Substitutions in a minibinder against a YybH family protein

Target, a YybH family protein from Alphaproteobacteria, or possibly one domain of it: MRHGDATFNQGDAKTVASLYIDDAMLLPPTHDVIEGTAGIEQFFTGVIGSGATDHTLQPIRIVEDDDTVVAAARWTAKGKDQDGVATTFQGMATHVFEKQDDGSLKLGLHTFN

Starting binder, 68 residues: SLLELAKENAKYWFEIMRDYLIKGKKVSRKAIKEIAKTLYPGILTEKEIDEMLEKAFKEVDEYLAKQQ

Predicted structure:
Amino acid sequence: MRHGDATFNQGDAKTVASLYIDDAMLLPPTHDVIEGTAGIEQFFTGVIGSGATDHTLQPIRIVEDDDTVVAAARWTAKGKDQDGVATTFQGMATHVFEKQDDGSLKLGLHTFN
Amino acid sequence: SLLELAKENAKYWFEIMRDYLIKGKKVSRKAIKEIAKTLYPGILTEKEIDEMLEKAFKEVDEYLAKQQ
Repeated sequence: MRHGDATFNQGDAKTVASLYIDDAMLLPPTHDVIEGTAGIEQFFTGVIGSGATDHTLQPIRIVEDDDTVVAAARWTAKGKDQDGVATTFQGMATHVFEKQDDGSLKLGLHTFN
Repeated sequence: SLLELAKENAKYWFEIMRDYLIKGKKVSRKAIKEIAKTLYPGILTEKEIDEMLEKAFKEVDEYLAKQQ
């Protein structure tokens, strides 16, 4: 469930994208809608390339149902602000995980602000 | 103001849930309600959350009914 932090912090956008289902929705604070693993990989390639590091997730609420797990979490990441000053960014994320036929979980929806 | 921005982001979240649910996904509305109440204390009242969820769920129901 939280393996994305380690993969993101290693700079592996392709492996991060593999945590999502094929038609997953990713919605960053820009309110863009990014659908599909190719677009999601490209998004994370860009974020990692901009210098974002040390991503963390702190779960606040997890609701598990028969077919899904829905989570609210606080996220943090280190990066640089518009003046190039080292800054810790933070916000809230919503993750919806969909249970796969083999019992594994993959992200179907991820939005953060 | 920061509060106005926080409310705009909060309203957007309900539109995102609507757009996800329109895909016919199996996520429960109970789970969505519980997460919404966790995310917005001090930004939206419980009444505002309930109203926004009911609007989103109605739009989902109407959309999915047309797809039948």

The site was a largely nonpolar stretch of the target's strands, including Met25, Leu27, Val63, Val70, Ala72, Val96 and Leu109, with polar residues such as His31, Arg61, Asp65 and Glu98 around it. The binder covered it with two helices and their connecting loop. All structures and outcomes here were computed, and none was tested experimentally.

1. Ala31→Phe and Ile35→Ala, both in helix 2, caused a large predicted loss. Ala31 had rested against target Val63 and Val70, while Ile35 had spanned Arg61, Val63 and Val70 through Ala72. The mutant could not be placed reliably, so crowding at 31 and a cavity at 35 remained only possible explanations.

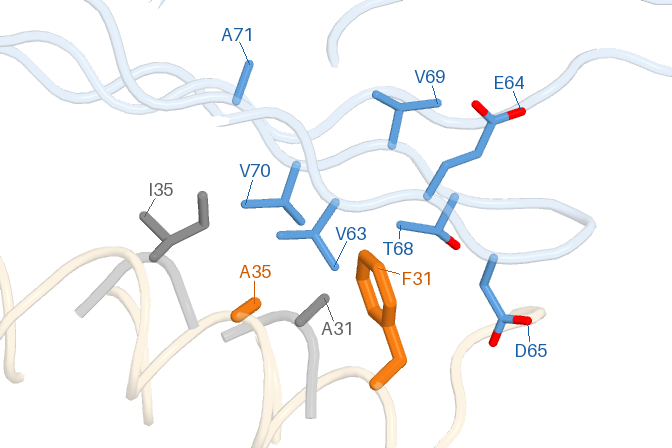
Ala31→Phe and Ile35→Ala near target Val63, Val70 and Ala71, with old side chains gray, new ones orange and target residues blue. The close-ups each come from a single predicted structure, whose polar contacts are dashed; a bond that most other predictions lack is treated as absent in the text.

2. With Asn9→Asp and Ile16→Ala in helix 1, the modelled interaction got stronger. Asn9 had only grazed target His31, whereas Asp9 hydrogen-bonded to it, as suits a carboxylate beside a histidine. Ala16 kept target Leu27 but gave up Leu109 and Thr111, so bulk there seemed dispensable. This mutant became the parent.

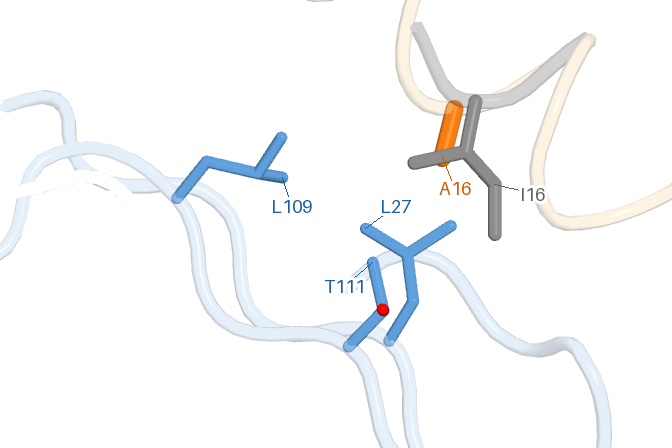
Ile16→Ala beside target Leu27, Leu109 and Thr111.

3. Asp9→Ser and Tyr20→His, in helix 1, lowered predicted affinity. Ser9 lost the hydrogen bond to target His31. The smaller, more polar His20 still met target Val96, Gly108 and Leu109, but lacked tyrosine's contact with Met25 and hydrogen bond to Glu98. Either substitution could have been responsible, and neither was kept.

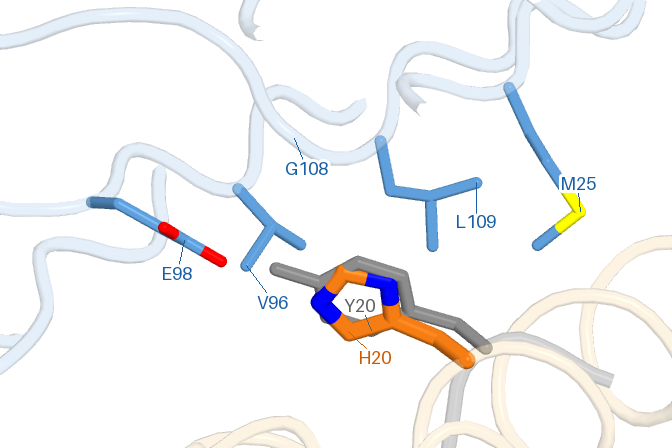
Tyr20→His among target Met25, Val96, Glu98 and Leu109.

4. Asp9→Glu with Lys23→Ala, in helix 1, was predicted to be harmful and was dropped. Glu9 preserved the hydrogen bond to target His31. Ala23, however, lost lysine's salt bridge and backbone hydrogen bond to target Asp23 and its contact with Met25, while binder Lys25 disengaged from target Glu98. Weaker charge pairing was the likelier cause.

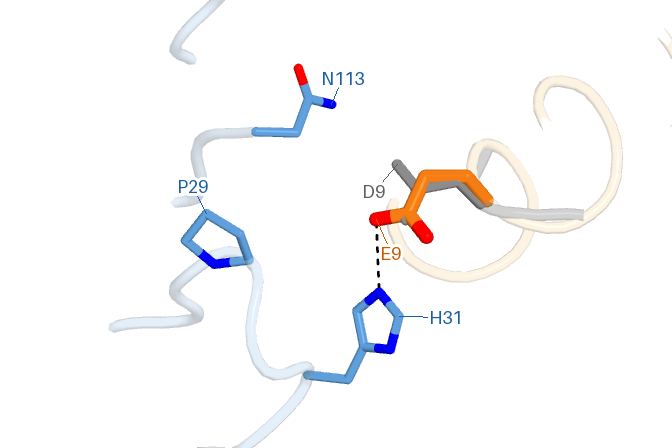
Asp9→Glu near target His31 and Asn113.

5. The modelled interaction weakened with Val27→Ala in the loop and Ala31→Ser in helix 2. Valine had lain against target Thr68 and Val96, which alanine scarcely reached. Ser31 added a hydrogen bond to target Asp65, but binder Asp9 lost its bond to His31. The parent was retained.

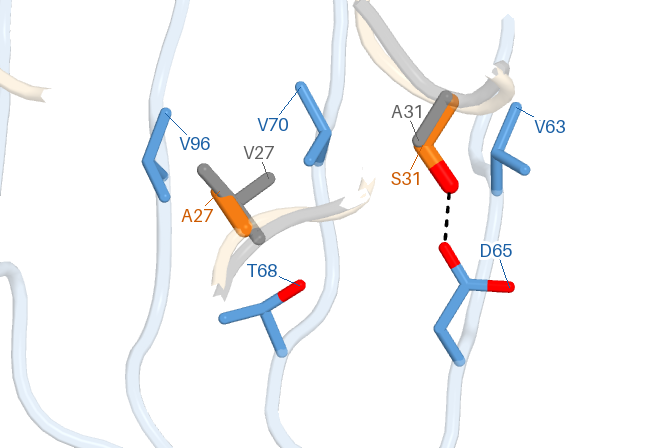
Val27→Ala and Ala31→Ser near target Val63, Asp65, Thr68 and Val96.

6. Tyr12→Ala in helix 1 and Thr38→Val in helix 2 gave a predicted gain and were carried forward. Ala12 kept tyrosine's contact with target His31 and added Leu27. Val38 stayed against target Ile60 and Arg61, though not Ala72, with a methyl replacing the hydroxyl. Binder Trp13 gained a hydrogen bond to target Thr111, and Asp9 reached Asn113, suggesting that helix 1 had settled more snugly.

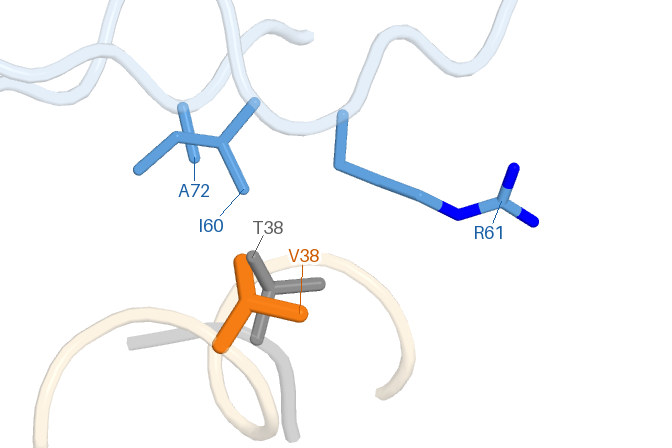
Thr38→Val beside target Ile60, Arg61 and Ala72.

7. Predicted affinity fell sharply with Ala16→Leu and Met17→Arg in helix 1, leaving the parent in place. Leu16 extended beyond target Leu27 to Met25, Val33 and Leu109, and Arg17 added Thr94 to methionine's contact with Leu109. These extra contacts did not explain the loss. Burying an unpaired charge, or wedging the helix outward with leucine, might have.

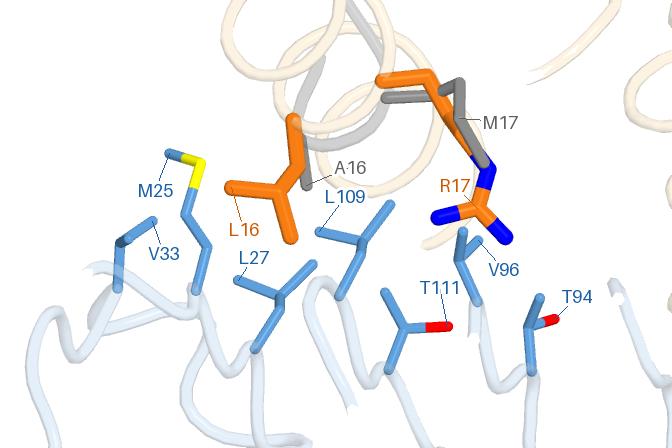
Ala16→Leu and Met17→Arg near target Leu27, Thr94 and Leu109.

8. Ala12→Arg and Tyr20→Trp, in helix 1, left predicted affinity about the same and were not adopted. Arg12 hydrogen-bonded to target His31 while binder Asp9 stopped doing so, perhaps an even trade. Trp20 covered the same nonpolar patch as tyrosine without bonding to target Glu98, suggesting that the coverage mattered more than that bond.

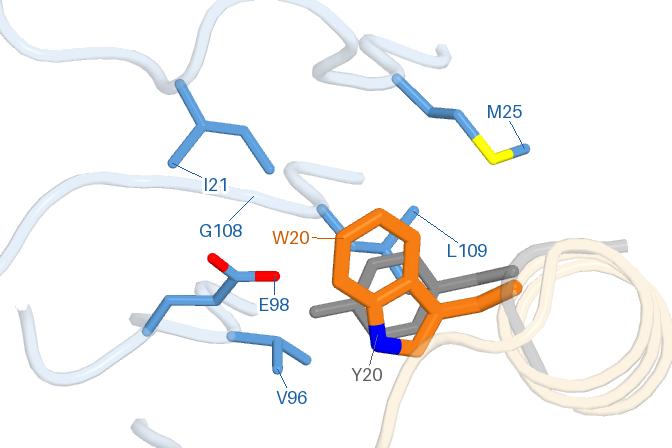
Tyr20→Trp among target Met25, Val96, Glu98 and Leu109.

9. Ala31→Asn and Ile35→Tyr in helix 2 made the modelled interaction much weaker and were discarded. Asn31 gained a hydrogen bond to target Asp65, but binder Ser28 lost its own. Tyr35 retained target Val63 and Val70 while losing Arg61, Ala71 and Ala72. The flat ring probably fitted this surface less well than branched isoleucine.

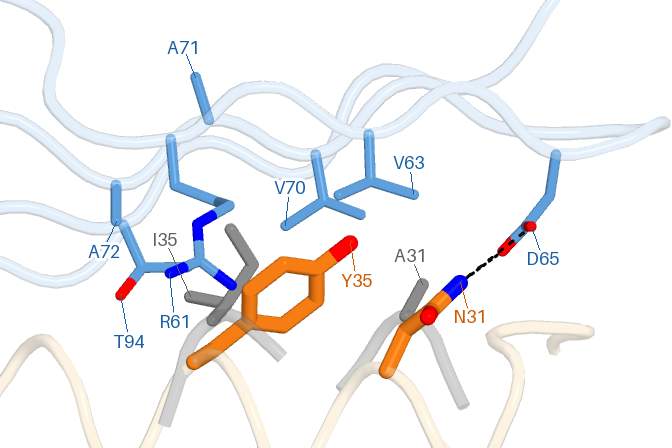
Ala31→Asn and Ile35→Tyr near target Val63, Asp65, Val70 and Ala72.

10. Ala31→Ser with Leu39→Ser, in helix 2, was predicted to be harmless, and the parent stayed. Ser31 kept target Val63 and again bonded to Asp65, possibly offsetting the loss of Leu39's contact with target Met92. Serine's tolerance here pointed to Val27→Ala as the problem in mutant 5, although the parents differed.

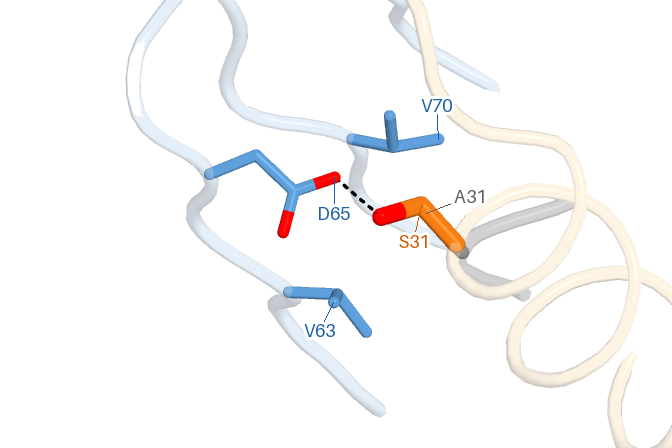
Ala31→Ser beside target Val63, Asp65 and Val70.

11. A large predicted loss followed Val27→Lys in the loop and Ile35→Glu in helix 2, so neither was kept. Lys27 traded target Thr68 and Val96 for a salt bridge with Glu98, as binder Lys25 lost its bridge to Asp23. Glu35 hydrogen-bonded to the backbone of target Val63 and Ala72, which probably could not repay the cost of stripping water from a carboxylate on a nonpolar surface.

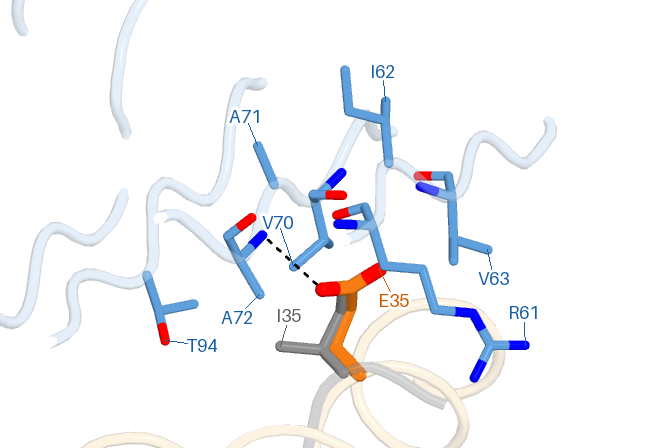
Ile35→Glu near target Arg61, Val63, Val70 and Ala72.

12. Ala12→Glu in helix 1 and Ala31→Leu in helix 2 were predicted to be harmful and were set aside. Glu12 took over binder Asp9's hydrogen bond to target His31, and Trp13 lost its bond to Thr111. Mutant 8 had tolerated similar changes, so the cost may have come from placing two acids together, or from Leu31 pressing beyond target Val63 into Glu64, Asp65 and Val70.

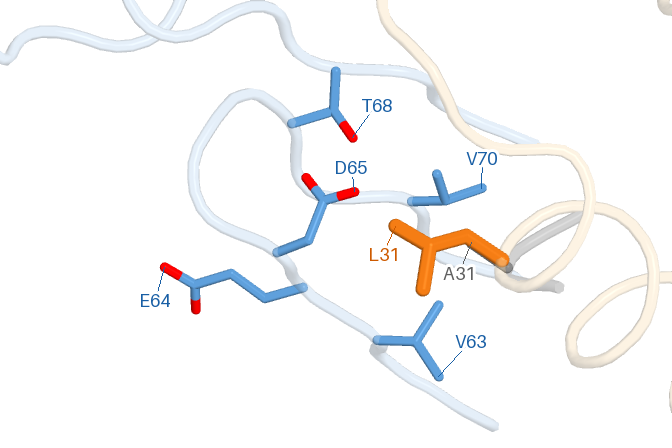
Ala31→Leu against target Val63, Glu64, Asp65 and Val70.

13. Predicted affinity was lower with Asp9→Arg and Asp19→Met in helix 1, and the parent stood. Arg9 left target His31 and only brushed Asn113, while binder Trp13 came away from Thr111. Met19 reached target Met25 and Val33, where aspartate had contributed little, but this apparently did not compensate.

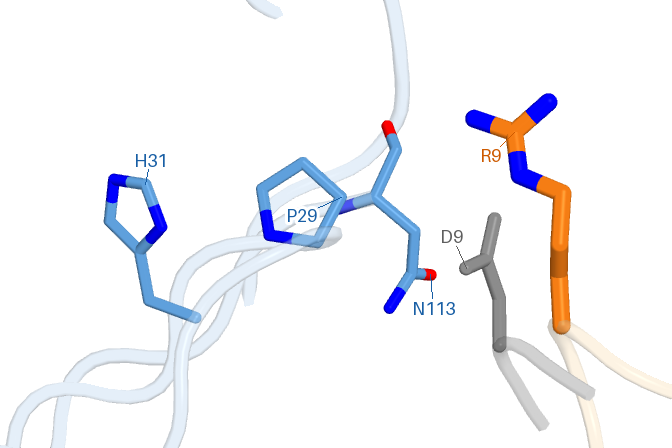
Asp9→Arg near target His31 and Asn113.

14. Tyr20→Leu in helix 1 and Ser28→Arg in the loop made no appreciable predicted difference and were not carried forward. Leu20 lost target Gly108 and Glu98 but held Val96, Leu109 and Met25, the last of which histidine had missed. Arg28 replaced serine's hydrogen bond with salt bridges to target Asp65 and Asp67, which may have masked a cost at 20.

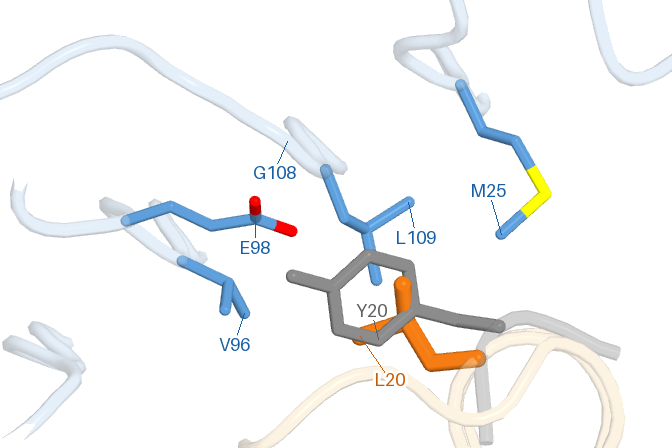
Tyr20→Leu among target Met25, Val96 and Leu109.

15. Met17→Phe and Ile22→Lys in helix 1 were predicted to be helpful, and this mutant became the parent. Phe17 extended methionine's contact with target Leu109 to Thr94 and Val96, while binder Asp9 gained a hydrogen bond to Asn113. Position 22 made no lasting target contact before or after. Fuller nonpolar coverage by the ring was the likelier explanation, although it was never tested alone.

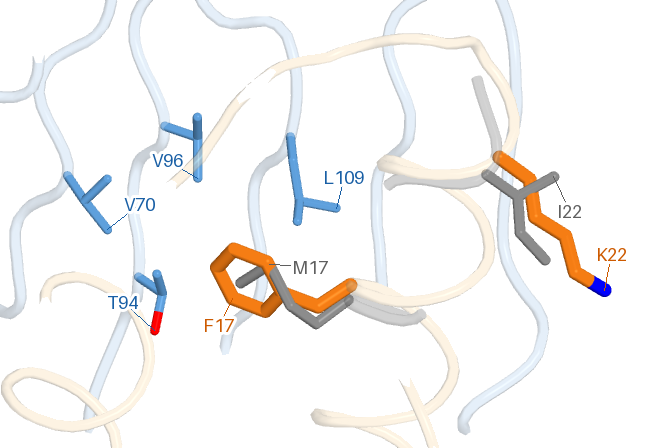
Met17→Phe and Ile22→Lys, with target Thr94, Val96 and Leu109.

16. With Ala12→Gly in helix 1 and Val27→Glu in the loop, the modelled interaction became far weaker, and both were rejected. Gly12 lost contact with target His31, as did binder Asp9, and glycine also tends to loosen helices. Val27 had only skimmed the target in this parent. Glu27 met target Val70 and hydrogen-bonded to Thr68, but sat near Asp65, which probably repelled it.

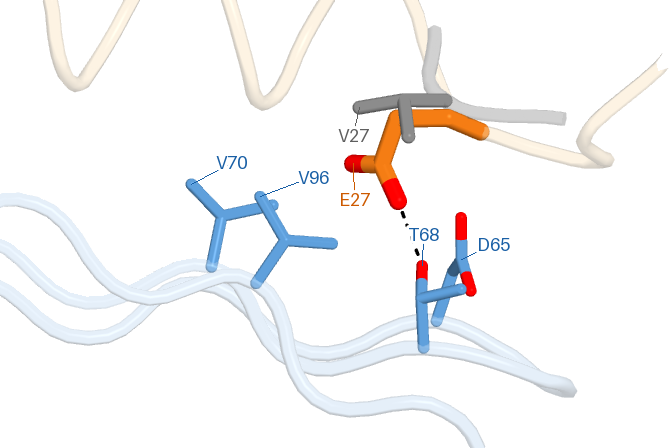
Val27→Glu near target Asp65, Thr68 and Val70.

Mutant 15 was the best design, with a confidently modelled interface and a large predicted gain over the start. It carried Asn9→Asp, Tyr12→Ala, Ile16→Ala, Met17→Phe, Ile22→Lys and Thr38→Val.

Final binder: SLLELAKEDAKAWFEAFRDYLKKGKKVSRKAIKEIAKVLYPGILTEKEIDEMLEKAFKEVDEYLAKQQ

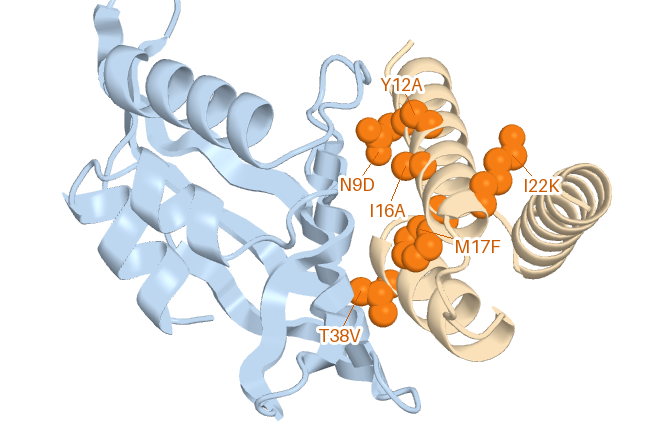
The final complex, with the target pale blue, the binder pale orange and side chains that differ from the start as orange spheres.

Because substitutions came in pairs, the preferences at individual positions were inferences. The predictions favored a nonpolar core, with binder Phe17 over target Thr94, Val96 and Leu109, a large hydrophobic residue at 20 reaching Met25, and Ile35 on Val70 through Ala72. Val38 lay beside target Ile60, and Trp13, never varied, bonded to Thr94 and Thr111. Small side chains suited binder positions 12, 16 and 31, although arginine was tolerated at 12. At the edges, the predictions favored Asp9 facing target His31 and Asn113, and lysines at 23 and 25 facing target Asp23 and Glu98. They argued against charge at 17, 27 or 35, shrinking Val27, replacing Ile35, glycine at 12 and bulk at 31.